User: What is the target?

Advisor: It is cysteine-rich DPF motif domain-containing protein 1-like, isoform X1, from the horseshoe crab Limulus polyphemus, possibly just one domain of it.

User: The binder is a nanobody, and both chains are numbered sequentially rather than by an antibody scheme.

Target: MEQATGDENNDENCCRKFTCYMCGMTETFHYFGKRPPFLKSILFLEDVYLAKDPFSPAGEGIFLLLGGHCSLCKNIVCQAEECSIYFSKRFCLSCAKDNSLQFPPELRKAIKMSST

Starting binder: EVQLVESGGGVVQPGGSLRLSCAASGSILSQNDVAWYRQAPGKQRELVALIYPGGSTYSADSVKGRFTISRVNAKDTVYLQMNSLRPEDTALYYCYMLRLRRRGISDYWGQGTLVTVSS

Modelled complex:
Amino acid sequence: MEQATGDENNDENCCRKFTCYMCGMTETFHYFGKRPPFLKSILFLEDVYLAKDPFSPAGEGIFLLLGGHCSLCKNIVCQAEECSIYFSKRFCLSCAKDNSLQFPPELRKAIKMSST
Amino acid sequence: EVQLVESGGGVVQPGGSLRLSCAASGSILSQNDVAWYRQAPGKQRELVALIYPGGSTYSADSVKGRFTISRVNAKDTVYLQMNSLRPEDTALYYCYMLRLRRRGISDYWGQGTLVTVSS
């Protein structure tokens, strides 16, 4: 009797690609979750996608937050202001516009201006 | 054309405190990764502290417990509170922002603000 073992169950089997639902931007991510082991003492309040910062001096130190999941529609969205906004949680701009009155006035301007 | 403007540098005695500010023109600073770097004479620029959207922060071991990075959303301003300052903290302090746009990733540096800690 043979055991069937699926090797596709690794977190890395997805080619470690982050693709934004709003703009289609695709990047390799290095971590998804709340507690990256390489950033000591940091805890994110929600799951985030991180990539190594290509511009860091000496090639060290920080990771770029690529984005996360929209708290309403659950689609993967990047942190670009054309694609999502963060206020306590991350929202894609489509969901943010549909719920704009629930955001502070300063963020409502940003939500409307990013539609262009 | 985001411009980062630092302020709050100056001369202070050892054990003193300073608060640095970083403001951005025409951008949402609170929506991006923002860091403070410093460069002492004859040394390489080094990361001091970092804040992510949502308020998660990181500080370098050399300043942990003494420096605190923070953000005020209503002002779109990032601060570096520096306490228990030492002569080795003397450096030019830079605000740094990573901005992700549909067309790619860009970095932005401020002009720097000088902090001198002299006995």

Where is the site?

Advisor: It spans the target's strand from Phe63 to Leu66, hydrophobic loop residues such as Ile42, Phe44 and Phe55, and Tyr86, with acidic Asp53, Glu81 and Glu82 alongside. All structures and binding effects here are computed, not observed.

User: Would you expect changing the binder's tyrosine 52 to arginine to help it engage the target?

Advisor: No, it should hinder engagement greatly. In CDR2, Tyr52 lies against target Leu39, Ile42, Phe44, Phe63 and Leu65 and hydrogen-bonds to the Phe63 backbone. Arginine yields no reliable pose, probably because a charge suits this greasy patch poorly. The starting design remains the reference, the best so far.

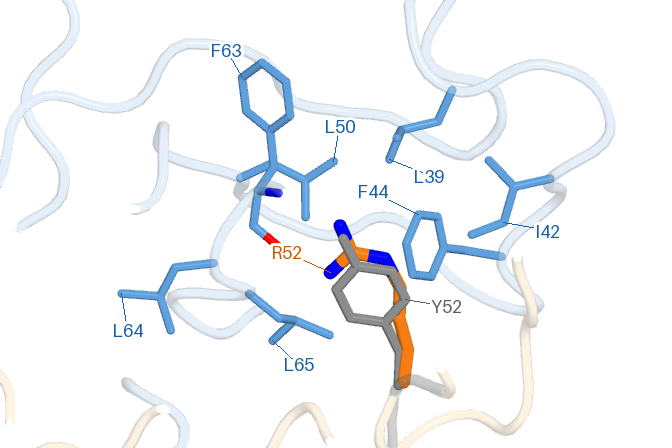
Tyrosine 52 to arginine, overlaid on the earlier pose near target Ile42, Phe44 and Leu65, with the old side chain gray, the new orange and target residues blue. Here and below, any dashes link polar atoms that lie close in one sampled model; the description keeps to bonds found in a majority of the models.

User: Would the isoleucine 28 to leucine variant bind better or worse than the reference?

Advisor: Better, by prediction, so it becomes the reference. In CDR1, Ile28 rests on target Ala110, whereas leucine only grazes Leu107 and Ala110. These contacts don't explain the gain.

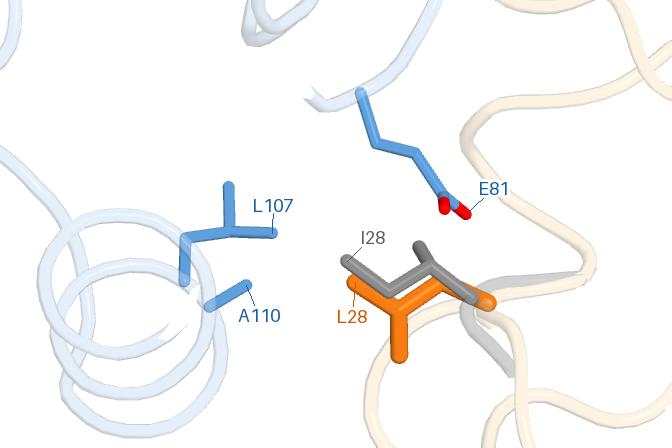
Isoleucine 28 to leucine, beside target Leu107 and Ala110.

User: Does leucine 98 to valine make it bind better?

Advisor: No, predicted binding stays about the same, and leucine stays. This CDR3 residue touches target Asp53, Phe55, Ile62 and Leu64. The shorter valine keeps only Leu64, so the extra reach seems dispensable.

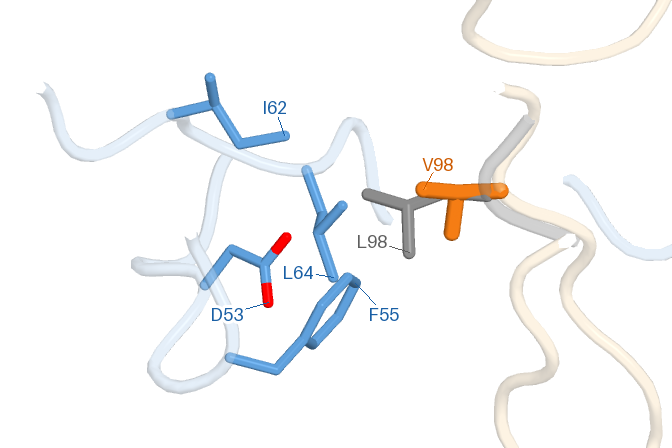
Leucine 98 to valine, among target Asp53, Phe55, Ile62 and Leu64.

User: What is your best estimate for serine 106 to glycine: does it strengthen, weaken or preserve binding?

Advisor: It weakens binding greatly, by this estimate. Ser106 merely brushes target Phe55, and glycine makes no lasting contact. So small a loss hardly explains the drop; perhaps glycine loosens CDR3.

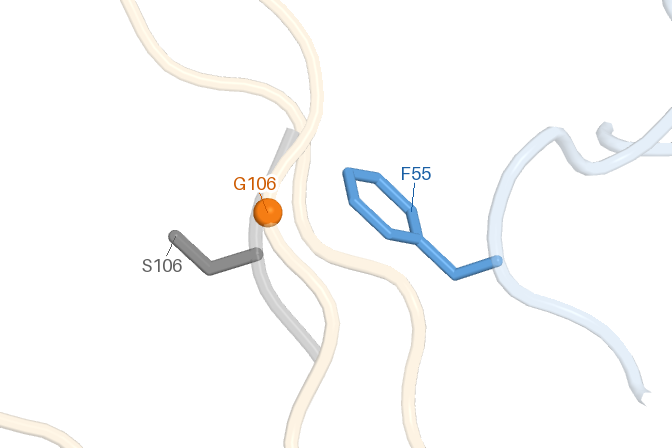
Serine 106 to glycine, near target Phe55.

User: How would serine 56 to tyrosine, with leucine 98 to valine, affect the bound state?

Advisor: It is predicted to be stabilised, and both substitutions carry forward. Ser56 in CDR2 touches target Ile42 and Phe44 and hydrogen-bonds to the Leu43 backbone. Tyrosine covers Ile42 through Leu45, hydrogen-bonding to the Leu45 backbone and Tyr86. Val98 again keeps only target Leu64 and is neutral alone, so the tyrosine probably supplies the gain.

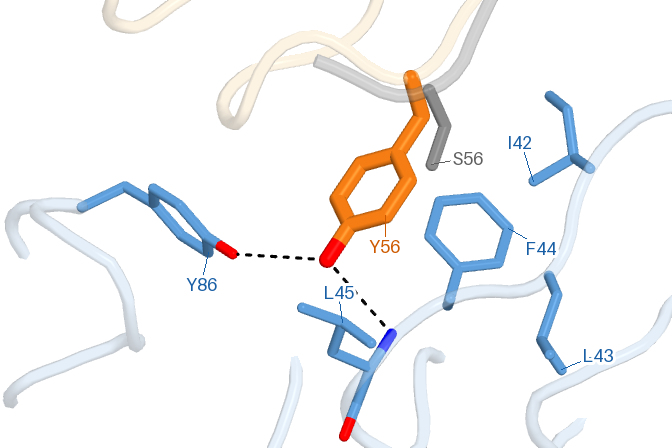
Serine 56 to tyrosine, with target Ile42 through Leu45 and Tyr86.

User: Would you expect arginine 101 to leucine to help?

Advisor: No, it should hinder engagement. Both side chains at this CDR3 position only skim target Ala80 and Glu82, but leucine gives up a positive charge near an acidic loop, which may matter.

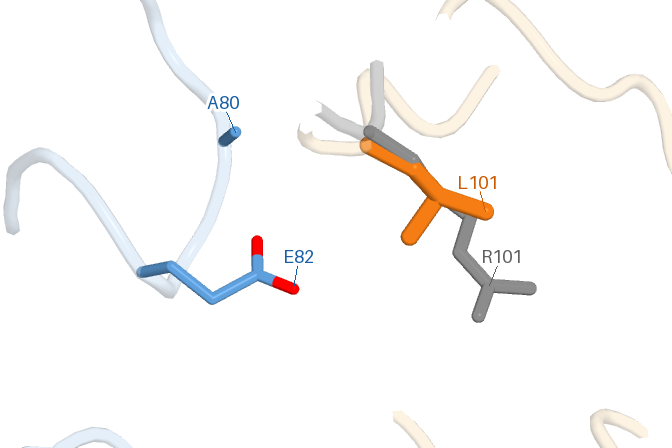
Arginine 101 to leucine, near target Ala80 and Glu82.

User: Would valine 98 to phenylalanine bind better or worse?

Advisor: Far worse than the reference, in the prediction. The ring still meets target Leu64, but binder Tyr96 loses its hydrogen bond to target Asp53, and binder Tyr37 leaves target Pro57. Since leucine and valine both fit, the ring is probably too bulky.

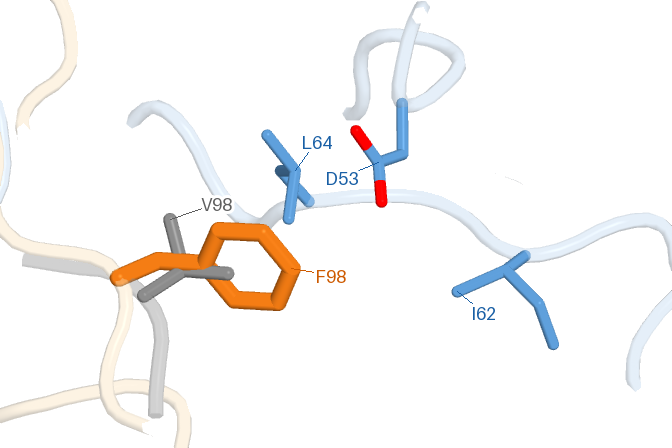
Valine 98 to phenylalanine, among target Asp53, Ile62 and Leu64.

User: Does tyrosine 56 to leucine, with arginine 102 to isoleucine, improve binding?

Advisor: No, it is predicted to bind much worse. Leu56 keeps target Ile42 and Phe44 but loses Leu43, Leu45 and the tyrosine's hydrogen bonds. In CDR3, Ile102 touches target Cys23 as arginine does, though without the charge. Either substitution could contribute.

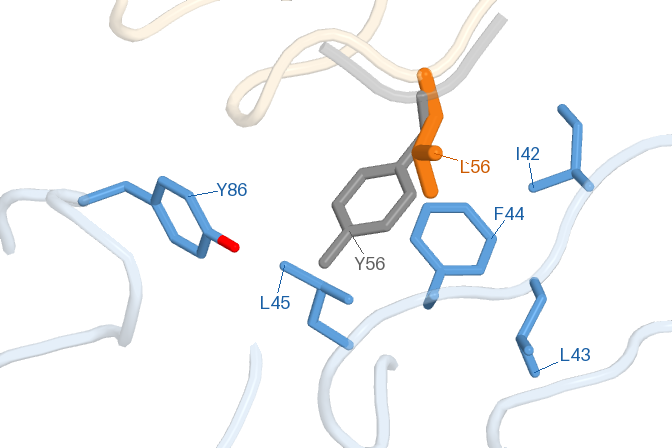
Tyrosine 56 to leucine, with target Ile42 through Leu45 and Tyr86.

User: What is your estimate for glutamine 31 to leucine plus tyrosine 56 to alanine?

Advisor: The pair weakens binding greatly, by this estimate. In CDR1, Leu31 contacts target Ile85 and Tyr86 but loses glutamine's hydrogen bond to the Tyr86 backbone. Ala56 retains only target Phe44. This variant can't separate the two losses.

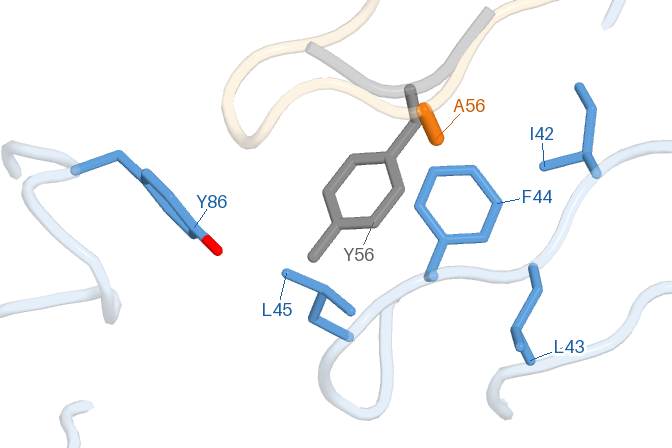
Tyrosine 56 to alanine, with target Ile42 through Leu45 and Tyr86.

User: How would you characterise the impact of leucine 100 to tyrosine?

Advisor: The modelled bound state is destabilised. Leu100 in CDR3 nestles against target Met25, Leu66 and Ala80. Tyrosine keeps these, adding Gln79 and a hydrogen bond to the Leu65 backbone, so the contacts don't account for the decline.

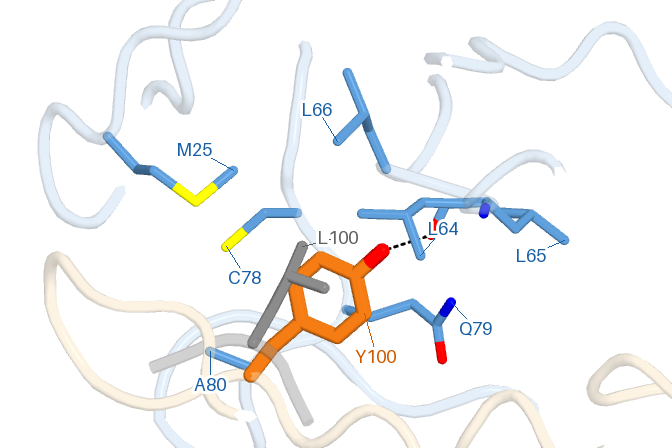
Leucine 100 to tyrosine, among target Met25, Leu65, Leu66, Gln79 and Ala80.

User: Would you expect aspartate 33 to asparagine, with leucine 50 to glutamate, to help?

Advisor: No, engagement should suffer badly. Asp33 in CDR1 hydrogen-bonds to target Gln79 and the Leu65 backbone, while Leu50 in CDR2 lies on target Ile62. The variant has no dependable pose. Burying glutamate could be costly, but so could altering the aspartate.

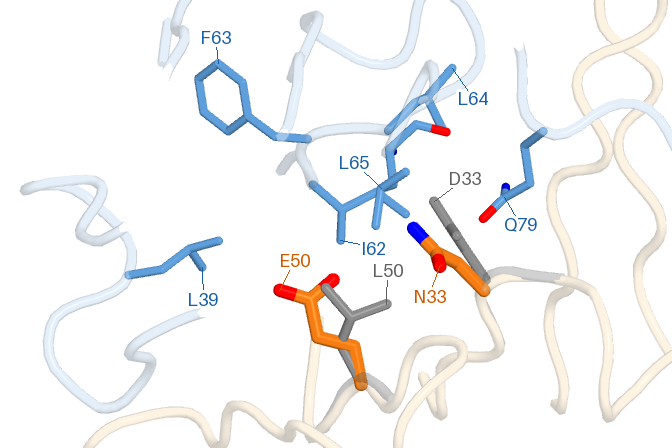
Aspartate 33 to asparagine and leucine 50 to glutamate, overlaid on the earlier pose near target Ile62, Leu65 and Gln79.

User: Would tyrosine 58 to asparagine plus leucine 100 to isoleucine bind better or worse?

Advisor: Far worse, by prediction. Tyr58 in CDR2 covers target Leu39, and Leu100 meets target Met25, Leu66 and Ala80. No convincing pose emerges. Losing the ring or moving the side-chain branch could each spoil the packing.

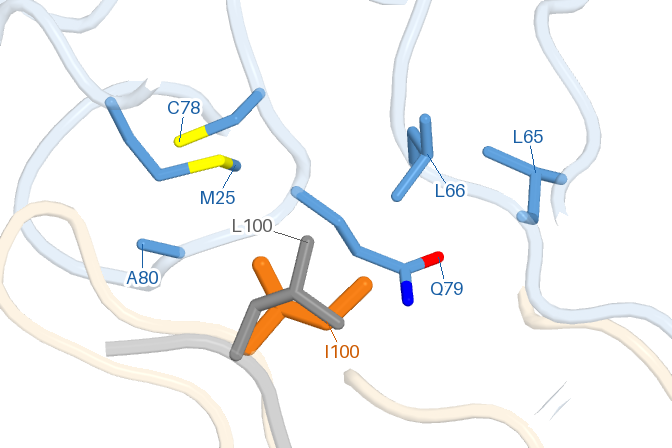
Leucine 100 to isoleucine, overlaid on the earlier pose near target Met25, Leu66 and Ala80.

User: Does glutamine 31 to leucine alone make it bind better?

Advisor: No, predicted binding falls sharply. Glutamine packs against target Tyr86 and hydrogen-bonds to its backbone, while leucine only grazes Gln79, Glu81, Ile85 and Tyr86. That bond is missing in both Leu31 variants, suggesting the amide matters.

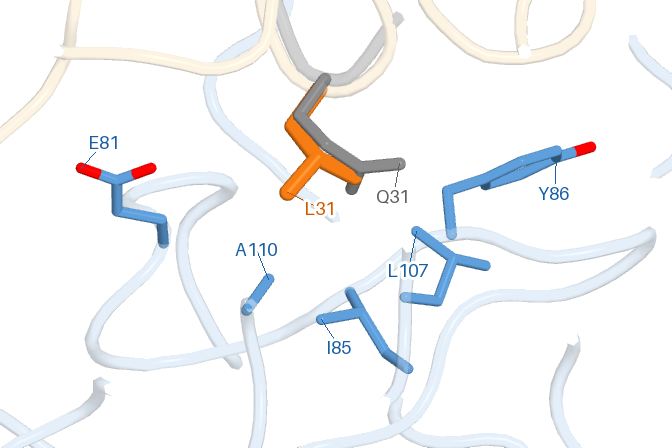
Glutamine 31 to leucine, near target Glu81, Ile85 and Tyr86.

User: What is your estimate for tyrosine 56 to leucine with arginine 101 to tyrosine?

Advisor: It weakens binding, by this estimate. Leu56 touches target Ile42 through Phe44 but again lacks the hydrogen bonds. Tyr101 skims target Met25 and Glu82 without arginine's charge. Neither substitution is isolated, though both echo earlier losses.

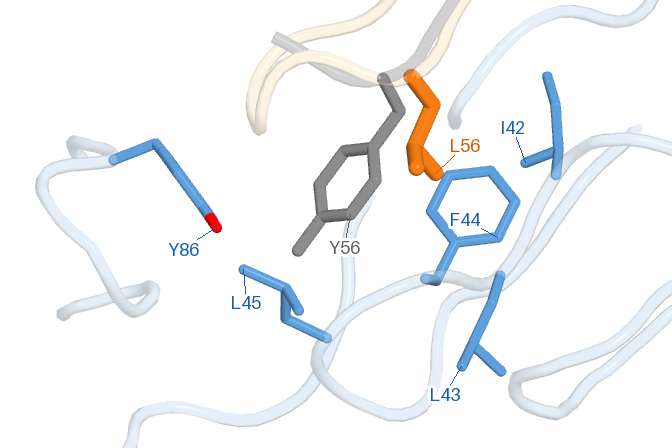
Tyrosine 56 to leucine, beside target Ile42, Leu43, Phe44 and Tyr86.

User: How would serine 27 to valine plus proline 53 to alanine affect the bound state?

Advisor: It is essentially unaltered in the prediction, so the reference stands. In CDR1, Val27 drops serine's hydrogen bond to target Glu81. In CDR2, Ala53 only brushes target Gln79 and Tyr86, where proline sits snugly. Neither contact appears essential.

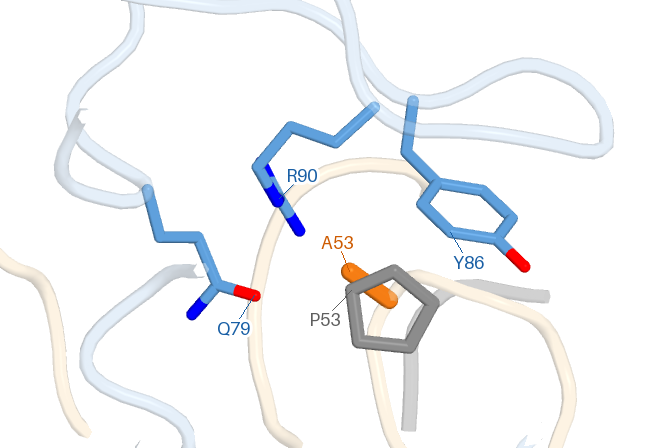
Proline 53 to alanine, near target Gln79 and Tyr86.

User: Would you expect asparagine 32 to histidine, with isoleucine 105 to alanine, to help?

Advisor: Yes, it should help, and both carry forward. Asn32 in CDR1 hardly reaches target Gln79 and Glu81, whereas histidine hydrogen-bonds to both. In CDR3, Ala105 keeps target Phe55 but gives up Glu27 and Leu64, and binder Val98 now reaches that phenylalanine. The new hydrogen bonds are a plausible cause, but neither substitution appears alone.

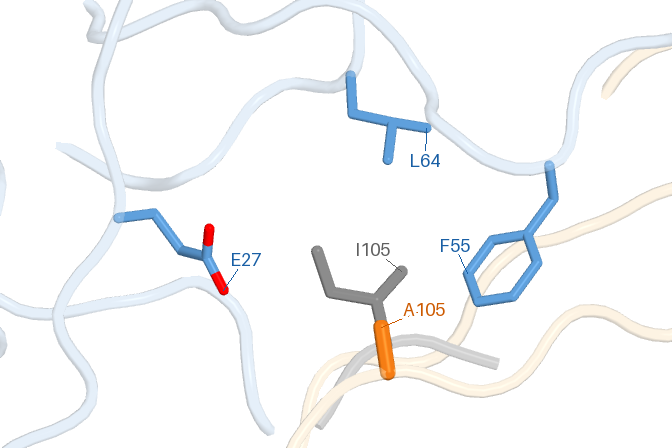
Isoleucine 105 to alanine, near target Glu27, Phe55 and Leu64.

User: Would aspartate 33 to tyrosine plus tyrosine 96 to phenylalanine bind better or worse?

Advisor: Far worse, by prediction, with no trustworthy pose. A bulky ring replaces the aspartate that bonds to target Leu65 and Gln79, and Phe96 in CDR3 lacks the hydroxyl for bonding to target Asp53. Either could be responsible.

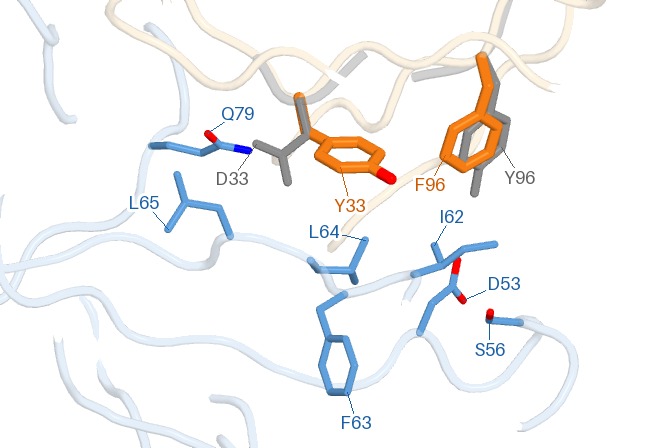
Aspartate 33 to tyrosine and tyrosine 96 to phenylalanine, overlaid on the earlier pose near target Asp53, Leu65 and Gln79.

User: Which design is best overall?

Advisor: The one carrying Leu28, His32, Tyr56, Val98 and Ala105. It is predicted to bind far better than the start, with a confidently modelled interface.

Final binder: EVQLVESGGGVVQPGGSLRLSCAASGSLLSQHDVAWYRQAPGKQRELVALIYPGGYTYSADSVKGRFTISRVNAKDTVYLQMNSLRPEDTALYYCYMVRLRRRGASDYWGQGTLVTVSS

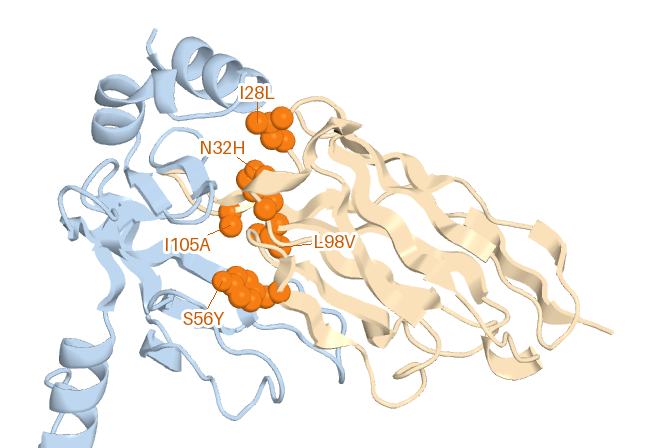
The final complex, with the target pale blue, the binder pale orange and side chains that differ from the start as orange spheres.

User: What does this target want from a binder?

Advisor: The predictions favor binder tyrosines at 52 and 56, which cover the hydrophobic patch around target Ile42 and Phe44 while hydrogen-bonding to its backbone. They favor polar CDR1 partners: Gln31 for target Tyr86 and, less certainly, His32 and Asp33 around target Gln79. In CDR3, valine or leucine suits position 98 against target Leu64, and leucine suits 100 against target Met25 and Leu66. Binder Leu28 is preferred to isoleucine, while Leu50, Tyr58, Tyr96 and Arg102 seem worth keeping, though they change only in pairs.

On the binder, the predictions argue against arginine at 52, leucine at 31, aromatic rings at 98 or 100, glycine at 106 and removing the charge at 101.